# Editing a nanobody against a DUF2249 domain protein

The target was a DUF2249 domain-containing protein from Nitrobacteraceae, and the sequence used may represent just one domain of it. The site spanned a helical surface, a short strand and the neighboring loops.

Target sequence: MHGNAGLQKIIDVRQIARPMRHALIFDTFEQIGHEGSFDIVSDHNPRPLHYLFDVKYPGAFTWDYVESGPDVWRVRIGRAAVQSQAANPVTQAGHAGPLA

Starting nanobody: QVQLVESGGGLVQAGGSLRLSCVVSGSVFDINFMGWYRQAPGKQRELVAAITGRGKLIYVDSVKGRFTISKDNAKKTVYLQMNSLKPEDTADYFCNLNSFSRRLGNVWGQGTQVTVSS

Co-folded model of the target and the binder:
Amino acid sequence: MHGNAGLQKIIDVRQIARPMRHALIFDTFEQIGHEGSFDIVSDHNPRPLHYLFDVKYPGAFTWDYVESGPDVWRVRIGRAAVQSQAANPVTQAGHAGPLA
Amino acid sequence: QVQLVESGGGLVQAGGSLRLSCVVSGSVFDINFMGWYRQAPGKQRELVAAITGRGKLIYVDSVKGRFTISKDNAKKTVYLQMNSLKPEDTADYFCNLNSFSRRLGNVWGQGTQVTVSS
Repeated sequence: MHGNAGLQKIIDVRQIARPMRHALIFDTFEQIGHEGSFDIVSDHNPRPLHYLFDVKYPGAFTWDYVESGPDVWRVRIGRAAVQSQAANPVTQAGHAGPLA
Repeated sequence: QVQLVESGGGLVQAGGSLRLSCVVSGSVFDINFMGWYRQAPGKQRELVAAITGRGKLIYVDSVKGRFTISKDNAKKTVYLQMNSLKPEDTADYFCNLNSFSRRLGNVWGQGTQVTVSS
């Protein structure tokens, strides 16, 4: 059966220098759409990154562990519907403004 | 289906310059980033420079001010301009494309050797 795991966008950051990991991850988050998500794959629990998301995007993201170590950590990061309109398809073309 | 072909490597004197090219063939969608990695003898492969889908340029500290990543969308080519080369830049250089598309995922080129003589 098709699911987000079969079609999920993945960034494996284990081969990326640590200072560049956050920049690439935040750029990816900014690039995804209203209902988008992506996974990161790491060799450590990305707690510092999680904290930075709380600071930069309070209430505006989701954080779900797909895999929780000890050797491989996979986190699904998505957009939450706090500041964006997660409109159903029937209203998408006729958006006049923010949700009431 | 997507292929990356690097070129432009070779032997160069310290202080010299080289320009690497990475030509992308095939249909590519939803690019997260493209980058150049290098692997020196006895070392792990490391990212050198990247250009993200939104156009942000990222460099490791050891190459800042000396290397420039750029792209030409019409030619489907990503470049690495390497100036002020040092013997420590000697490595195999690999082009990489990361796509949000599951079918493509992470695509690598074959590599091009850069040798900087003192």

Every structure and binding effect described here was computed, and none was measured. Residues are numbered sequentially along each chain, not by an antibody scheme.

In the starting model, all three of the binder's CDR loops reached the site. CDR1 met target Ile11, Leu24 and Thr28, CDR2 lay along the target helix from Met20 to Gln31, and CDR3 touched target Ala5, Leu7, Lys9, Thr28 and Gln31. Each variant was made from the running best and compared with it.

## 1. Position 59

Editing tyrosine 59 to alanine in CDR2 left predicted binding about the same, so the starting design stayed. The tyrosine had only grazed target Met20, and alanine made no lasting contact. The ring apparently contributed little.

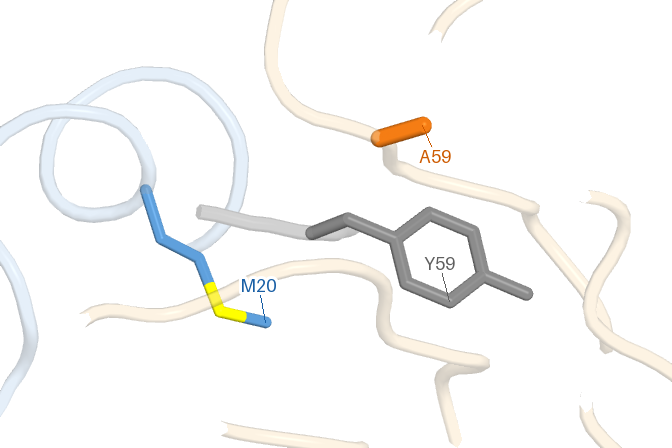
Tyrosine 59 to alanine beside target Met20, with the old side chain gray, the new one orange and target residues blue. The close-ups each come from a single predicted structure, whose polar contacts are dashed; the description keeps to bonds found in a majority of the models.

## 2. Position 100

The variant with phenylalanine 100 to isoleucine in CDR3 was predicted to bind more weakly and was dropped. The ring had rested against target Lys9, Thr28 and Gln31. The variant could not be placed reliably, so its contacts were unknown, though branching close to the backbone may have suited this spot poorly.

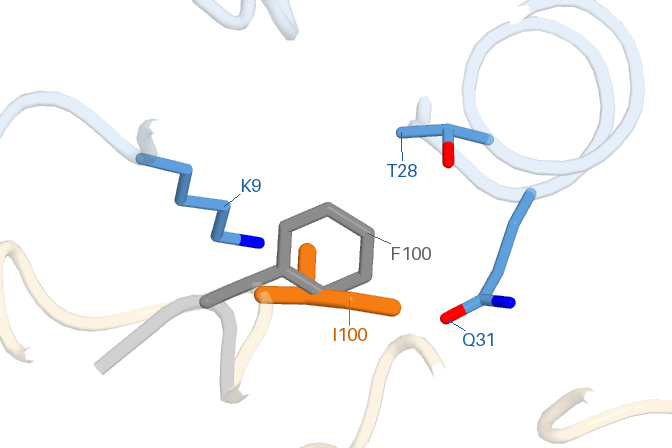
Phenylalanine 100 to isoleucine, overlaid on the earlier pose, with target Lys9, Thr28 and Gln31.

## 3. Positions 33, 58 and 102

Phenylalanine 33 to methionine in CDR1, isoleucine 58 to tryptophan in CDR2 and arginine 102 to proline in CDR3 were together favored by the calculation. All three entered the running best.

The pose shifted. Binder Met33 reached target Ile16, Met20 and Leu24, where phenylalanine had met only Leu24. Binder Trp58 covered target Pro19 and Met20 in place of Met20, Ala23 and Leu24. Binder Pro102 lay against target Ile10, whereas arginine had touched Leu7 and hydrogen-bonded to the Ala5 backbone.

Elsewhere, binder Asp30 gained a salt bridge to target Lys9, binder Asn32 traded its hydrogen bond to target Thr28 for contact with Leu24, and the binder's framework Leu47 moved from target Met20 to Ala17. Flexible methionine and broad tryptophan plausibly fitted this nonpolar patch better, but no single edit could be credited.

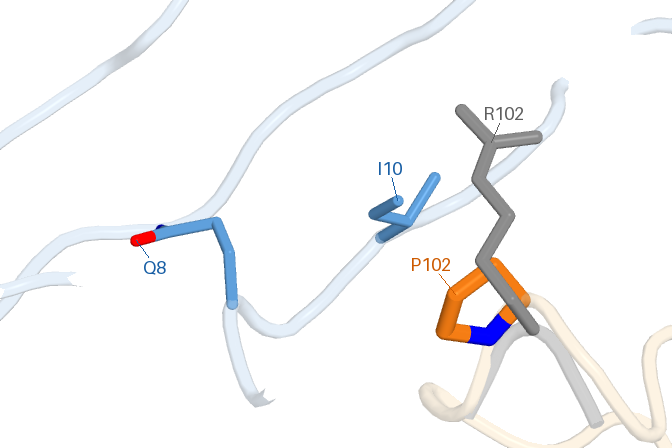
Arginine 102 to proline near target Gln8 and Ile10, with the old binder overlaid on the new pose.

## 4. Position 106

Asparagine 106 to leucine in CDR3 made no clear difference to the prediction and was not kept. Leucine still touched target Gln15 but could not reproduce the amide's hydrogen bond to its backbone. Binder Asn98 also lost its hydrogen bond to that residue, and binder Thr52 left target Leu24. These contacts seemed dispensable, or were offset by leucine's packing.

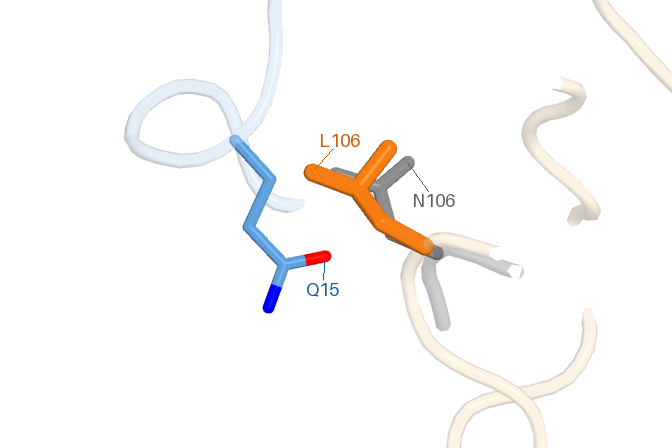
Asparagine 106 to leucine beside target Gln15.

## 5. Position 50

The calculation disfavored alanine 50 to valine in CDR2, and alanine stayed. Both side chains touched target Met20, but with valine present, binder Met33 lost that residue and binder Thr52 lost target Leu24. The added bulk may have crowded its neighbors off the helix.

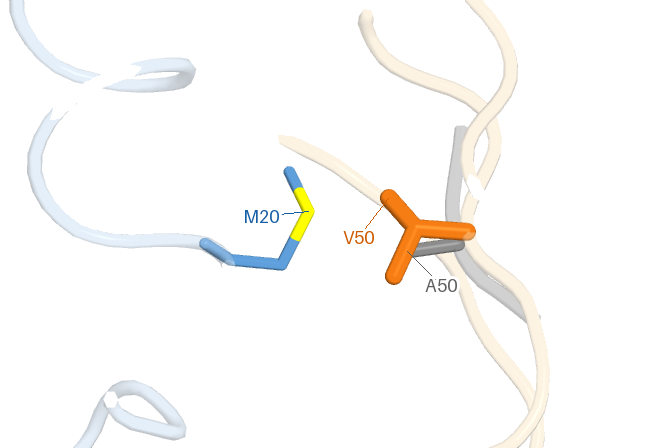
Alanine 50 to valine beside target Met20.

## 6. Position 30

With aspartate 30 to isoleucine in CDR1, the nanobody was predicted to bind more weakly, and the edit was discarded. The salt bridge to target Lys9 gave way to a glancing contact. Binder Arg54 gained a backbone hydrogen bond to target Asp27, while binder Asn98 lost its bond to target Gln15. Removing the lysine's charged partner was the likeliest cost.

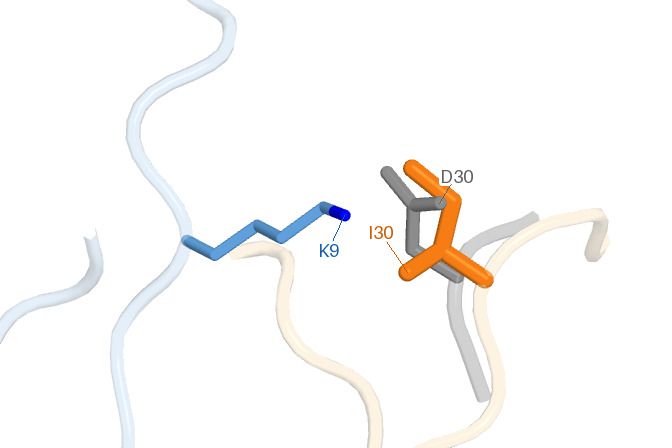
Aspartate 30 to isoleucine beside target Lys9.

## 7. Position 100

The variant with phenylalanine 100 to leucine in CDR3 was predicted to bind more tightly and became the running best. Both residues lay against target Lys9, Ile11 and Thr28 and made a main-chain hydrogen bond with the target Ile10 backbone. Binder Arg54 gained a backbone hydrogen bond to target Asp27, while binder Thr52 left target Leu24 and binder Asn98 lost its bond to target Gln15.

The contacts did not clearly explain the gain. Leucine branches farther from the backbone than isoleucine and may have fitted more easily, although isoleucine had been tried before the pose shifted.

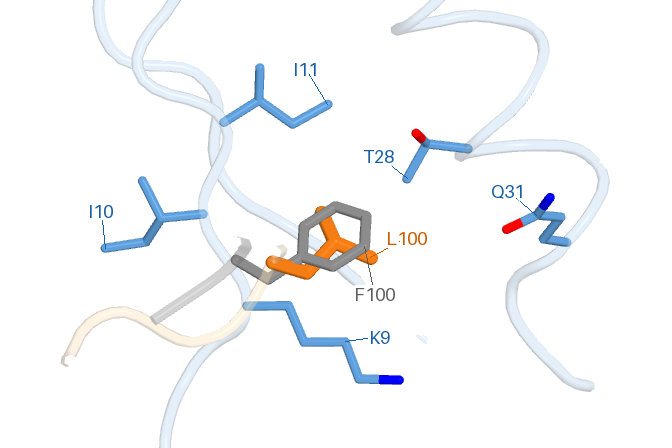
Phenylalanine 100 to leucine among target Lys9, Ile10, Ile11, Thr28 and Gln31.

## 8. Positions 30, 54 and 100

Combining aspartate 30 to leucine, arginine 54 to lysine in CDR2 and leucine 100 to glutamine was strongly disfavored, and none was kept. The salt bridge to target Lys9 disappeared. Binder Lys54 still touched target Asp27 and Gln31 but lost Glu30 and the backbone hydrogen bond. Binder Gln100 retained only target Lys9, giving up Ile11, Thr28 and the bond with Ile10, while binder Asn32 picked up target Ile11. A polar amide probably suited leucine's site poorly, but the three effects could not be separated.

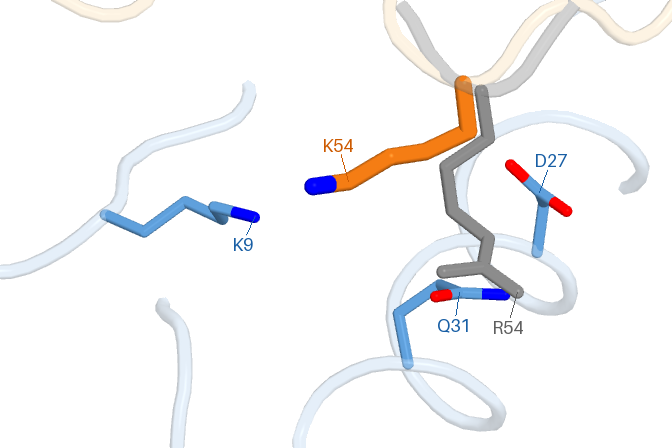
Arginine 54 to lysine with target Lys9, Asp27 and Gln31, the old binder overlaid on the new pose.

## 9. Position 54

Arginine 54 to aspartate gave a variant predicted to bind much more weakly, so arginine remained. It had lain against target Asp27, Glu30 and Gln31, with a backbone hydrogen bond to Asp27. No dependable pose emerged for the variant. Repulsion between the new carboxylate and the two acidic target residues was a reasonable inference.

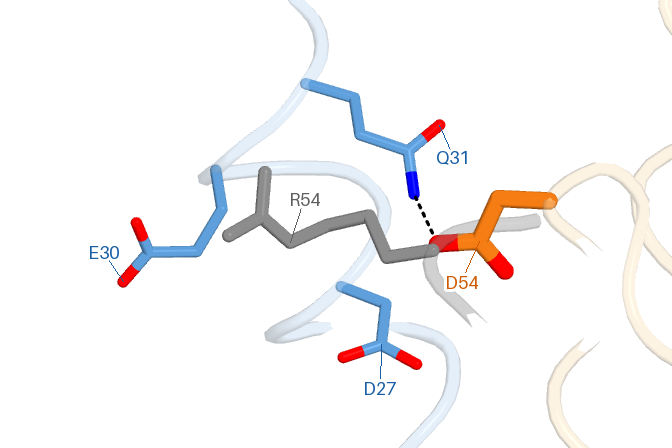
Arginine 54 to aspartate near target Asp27, Glu30 and Gln31.

## 10. Positions 30, 54, 100 and 102

This variant joined aspartate 30 to leucine, arginine 54 to aspartate, leucine 100 to lysine and proline 102 to leucine. It was heavily disfavored and set aside. The replaced residues had touched target Leu7, the stretch from Lys9 to Ile11 and the helix around Asp27, but the new pose was too uncertain to interpret. Binder Asp54 had already been very costly alone, so little could be learned about the other edits.

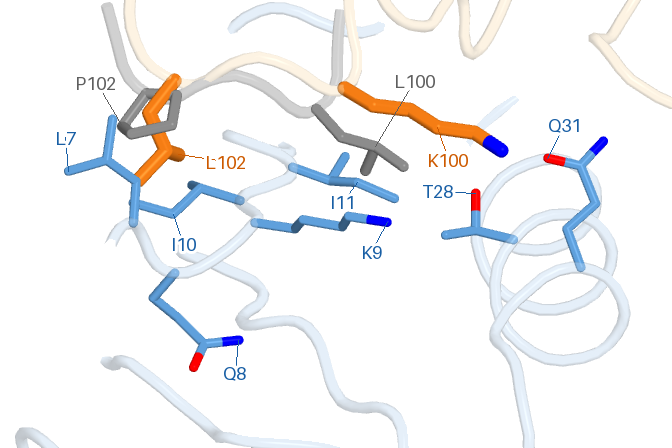
Leucine 100 to lysine and proline 102 to leucine, overlaid on the earlier pose, with target Leu7 through Ile11, Thr28 and Gln31.

## 11. Positions 32, 54, 100 and 103

Asparagine 32 to alanine in CDR1, arginine 54 to isoleucine, leucine 100 to phenylalanine and arginine 103 to aspartate in CDR3 were disfavored as a set and not retained. Binder Ala32 kept target Leu24, and binder Phe100 matched leucine's contacts. Binder Ile54 lost target Glu30 and the backbone bond to Asp27, and binder Asp103 lost arginine's faint touch on target Leu7. Binder Thr52 also let go of target Asp27, hydrogen bond included. A looser hold on that aspartate and the reversal of variant 7 may both have contributed.

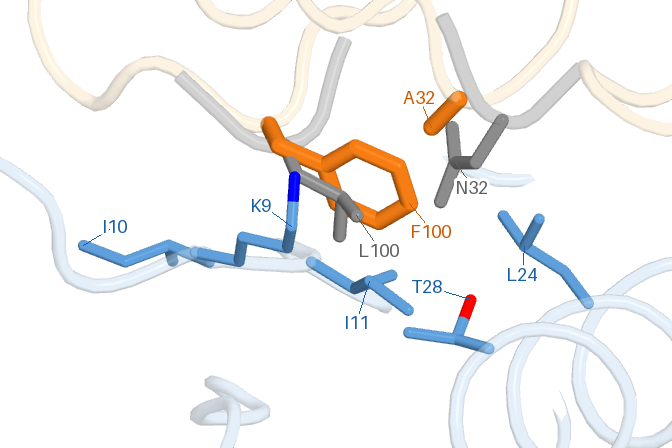
Leucine 100 to phenylalanine and asparagine 32 to alanine with target Lys9, Ile10, Ile11, Leu24 and Thr28.

## 12. Positions 29, 30, 102 and 106

CDR1 received phenylalanine 29 to tyrosine and aspartate 30 to glutamine, and CDR3 received proline 102 to tyrosine and asparagine 106 to tyrosine. The variant was predicted to bind far more weakly and was dropped.

Binder Tyr29 brushed target Lys9, to which binder Gln30 offered a hydrogen bond in place of the salt bridge. Binder Tyr102 stayed on target Leu7, and binder Tyr106 stayed on target Gln15 without the former hydrogen bond. Binder Asn98 lost target Ile16, and binder Leu100 lost its backbone pairing with target Ile10, suggesting that the two large rings had displaced CDR3.

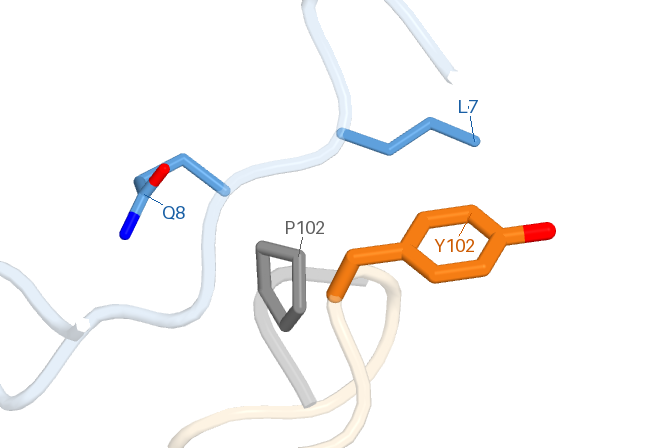
Proline 102 to tyrosine near target Leu7 and Gln8, with the old binder overlaid on the new pose.

## 13. Positions 29, 50 and 53

Phenylalanine 29 to glutamine, alanine 50 to tyrosine and glycine 53 to arginine in CDR2 were jointly disfavored, leaving the running best unchanged. Binder position 29 remained off the target. Binder Tyr50 reached target Ala23 as well as Met20, and binder Arg53 hydrogen-bonded to target Gln31. However, binder Met33 lost target Ile16 and binder Trp58 lost target Met20. As with valine, a larger residue at 50 seemed to disturb nearby packing.

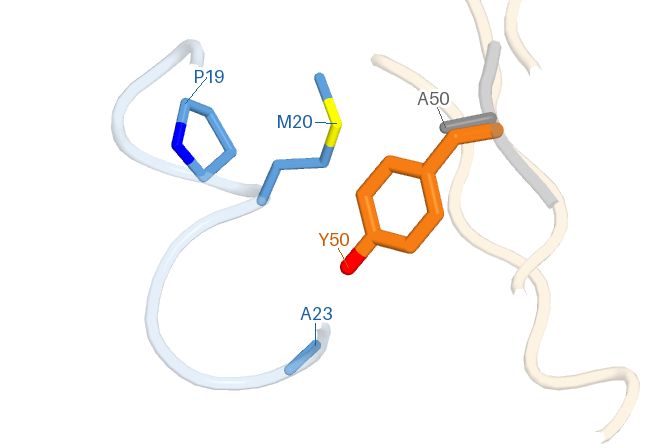
Alanine 50 to tyrosine beside target Pro19, Met20 and Ala23.

## 14. Positions 53, 56 and 100

With glycine 53 to alanine, lysine 56 to glycine in CDR2 and leucine 100 to methionine, predicted binding was essentially unchanged, and the edits were not kept. Like glycine, binder Ala53 only skimmed target Asp27 and Gln31. Binder Gly56 gave up target Ala23, while binder Met100 preserved leucine's contacts and added packing against target Ile10. A small loss and a small gain may have cancelled.

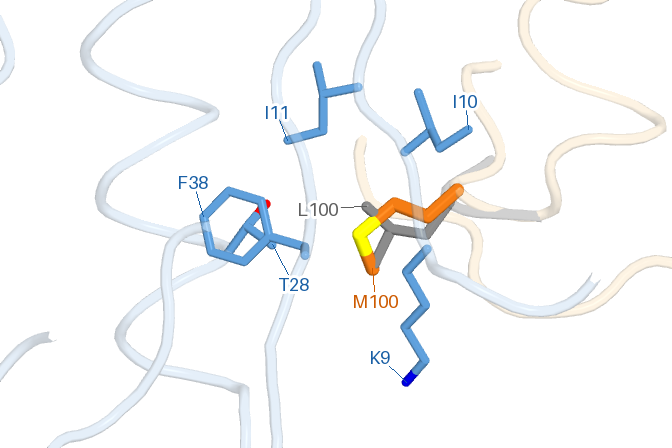
Leucine 100 to methionine among target Lys9, Ile10, Ile11, Thr28 and Phe38.

## 15. Positions 58, 102, 103 and 106

Tryptophan 58 to isoleucine, proline 102 to arginine, arginine 103 to glutamate and asparagine 106 to serine produced a variant predicted to bind more weakly. It was not carried forward. Binder Ile58 held target Met20 but no longer reached Pro19. Binder Arg102 touched target Ile10 instead of Leu7 and brought its positive charge close to target Arg74. Binder Glu103 and Ser106 made no persistent contacts, and binder Met33 lost target Ile16. Thinner packing and charge repulsion were both plausible costs.

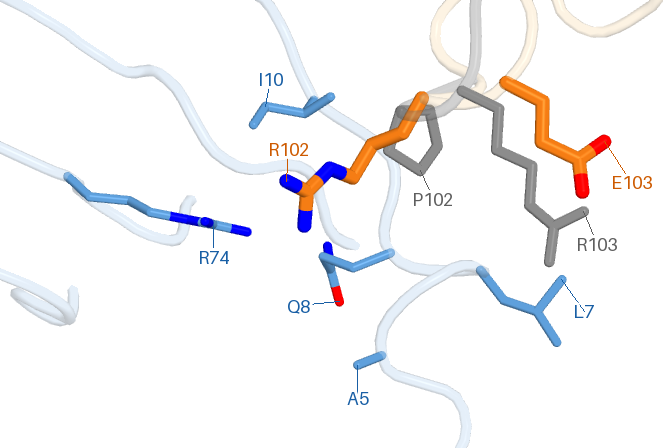
Proline 102 to arginine and arginine 103 to glutamate with target Ala5, Leu7, Gln8, Ile10 and Arg74.

## 16. Position 53

Glycine 53 to tyrosine was favored by the calculation and joined the running best. Glycine had scarcely reached target Asp27 and Gln31, whereas tyrosine settled against Gln31. An aromatic ring offers a broad surface to a glutamine side chain, and this added packing probably accounted for the gain.

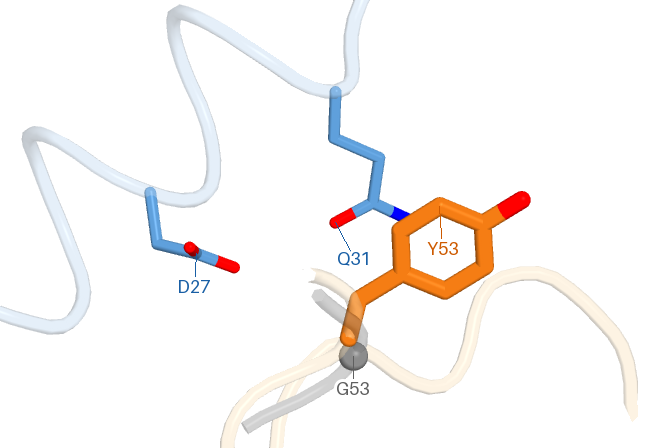
Glycine 53 to tyrosine beside target Asp27 and Gln31.

## 17. Positions 29, 54, 56 and 101

This variant joined phenylalanine 29 to serine, arginine 54 to glycine, lysine 56 to leucine and serine 101 to asparagine in CDR3. It was predicted to bind more tightly, and all four edits were carried forward.

Binder Gly54 gave up arginine's packing against target Asp27 and Glu30 but kept the backbone hydrogen bond to Asp27, so a positive side chain was evidently not required here. Binder Leu56 took over lysine's contact with target Ala23, perhaps as a better partner for a methyl group. Binder Ser29 stayed clear of the target, and binder Asn101 just reached target Leu7. Which edit supplied the gain remained unresolved.

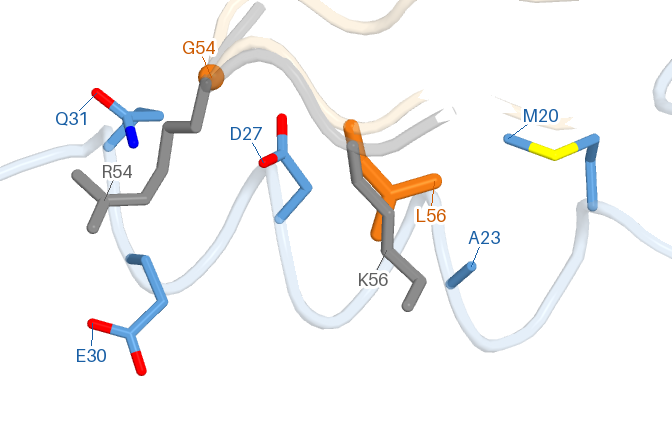
Arginine 54 to glycine and lysine 56 to leucine with target Met20, Ala23, Asp27, Glu30 and Gln31.

## 18. Position 53

Tyrosine 53 to glutamine was neither favored nor disfavored, so tyrosine stayed. Both side chains rested against target Gln31. Reaching that residue appeared to matter more than having an aromatic ring.

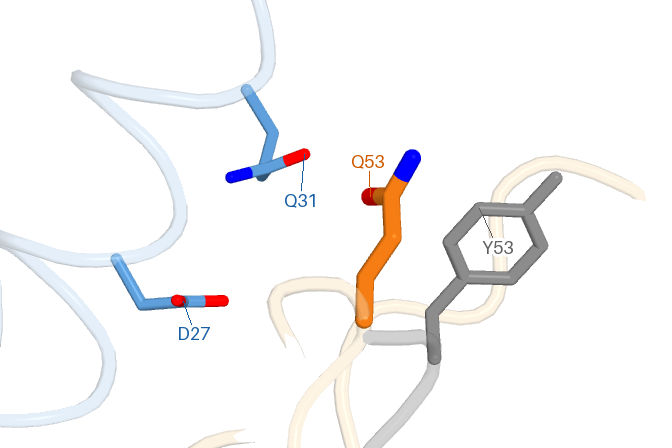
Tyrosine 53 to glutamine beside target Asp27 and Gln31.

## 19. Positions 52, 53 and 100

With threonine 52 to tyrosine in CDR2, tyrosine 53 to arginine and leucine 100 to tyrosine, the nanobody was predicted to bind much more weakly, and the edits were discarded. The old residues had supplied a hydrogen bond to target Asp27, packing against Gln31 and the hold on Lys9 through Ile11. The variant had no trustworthy pose. Bulky rings at binder positions 52 and 100 may not have fitted, but neither was tried alone.

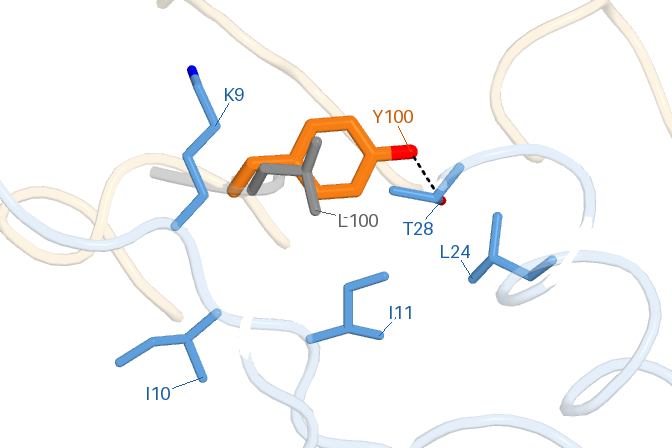
Leucine 100 to tyrosine with target Lys9, Ile10, Ile11, Leu24 and Thr28.

## The overall best and what the predictions favor

Variant 17 was the overall best, carrying the edits of variants 3, 7 and 16 along with its own. It was predicted to bind far more tightly than the starting nanobody, and its interface was modelled with confidence.

Final nanobody: QVQLVESGGGLVQAGGSLRLSCVVSGSVSDINMMGWYRQAPGKQRELVAAITYGGLLWYVDSVKGRFTISKDNAKKTVYLQMNSLKPEDTADYFCNLNSLNPRLGNVWGQGTQVTVSS

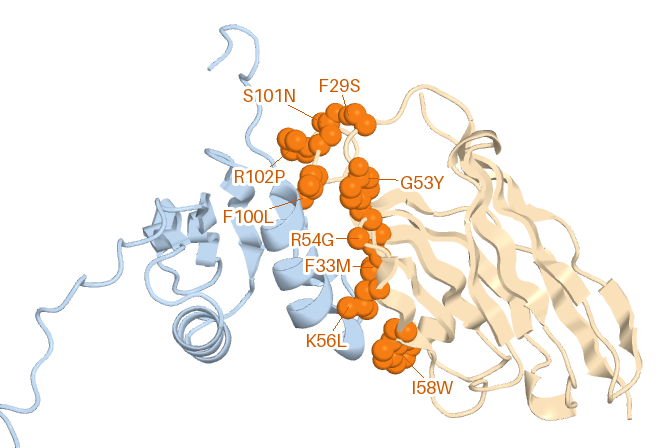
The whole final complex, with the target pale blue, the binder pale orange and side chains that differ from the start as orange spheres.

The predictions favored nonpolar cover for target Ile16, Ala17, Pro19, Met20, Ala23 and Leu24. Binder Met33, Leu56 and Trp58 supplied it, helped by framework Tyr37 and Leu47 and a small Ala50. The first three arrived in combined edits, so their individual worth remained uncertain.

At the target strand, the calculation preferred leucine at binder position 100, with its backbone paired to target Ile10, and methionine appeared tolerable. It also favored an acidic binder residue 30 opposite target Lys9. Near target Asp27 and Gln31, the favored designs kept hydrogen bonds from binder Thr52 and the backbone at 54, and benefited from a side chain at 53 long enough to reach the glutamine.

Single edits to the binder argued against aspartate at 54, valine at 50, isoleucine at 30 and, in the starting design, isoleucine at 100. Less directly, combined edits argued against polar or charged residues at 100, large rings at 50, 52, 102 or 106, and a positive residue at 102 close to target Arg74.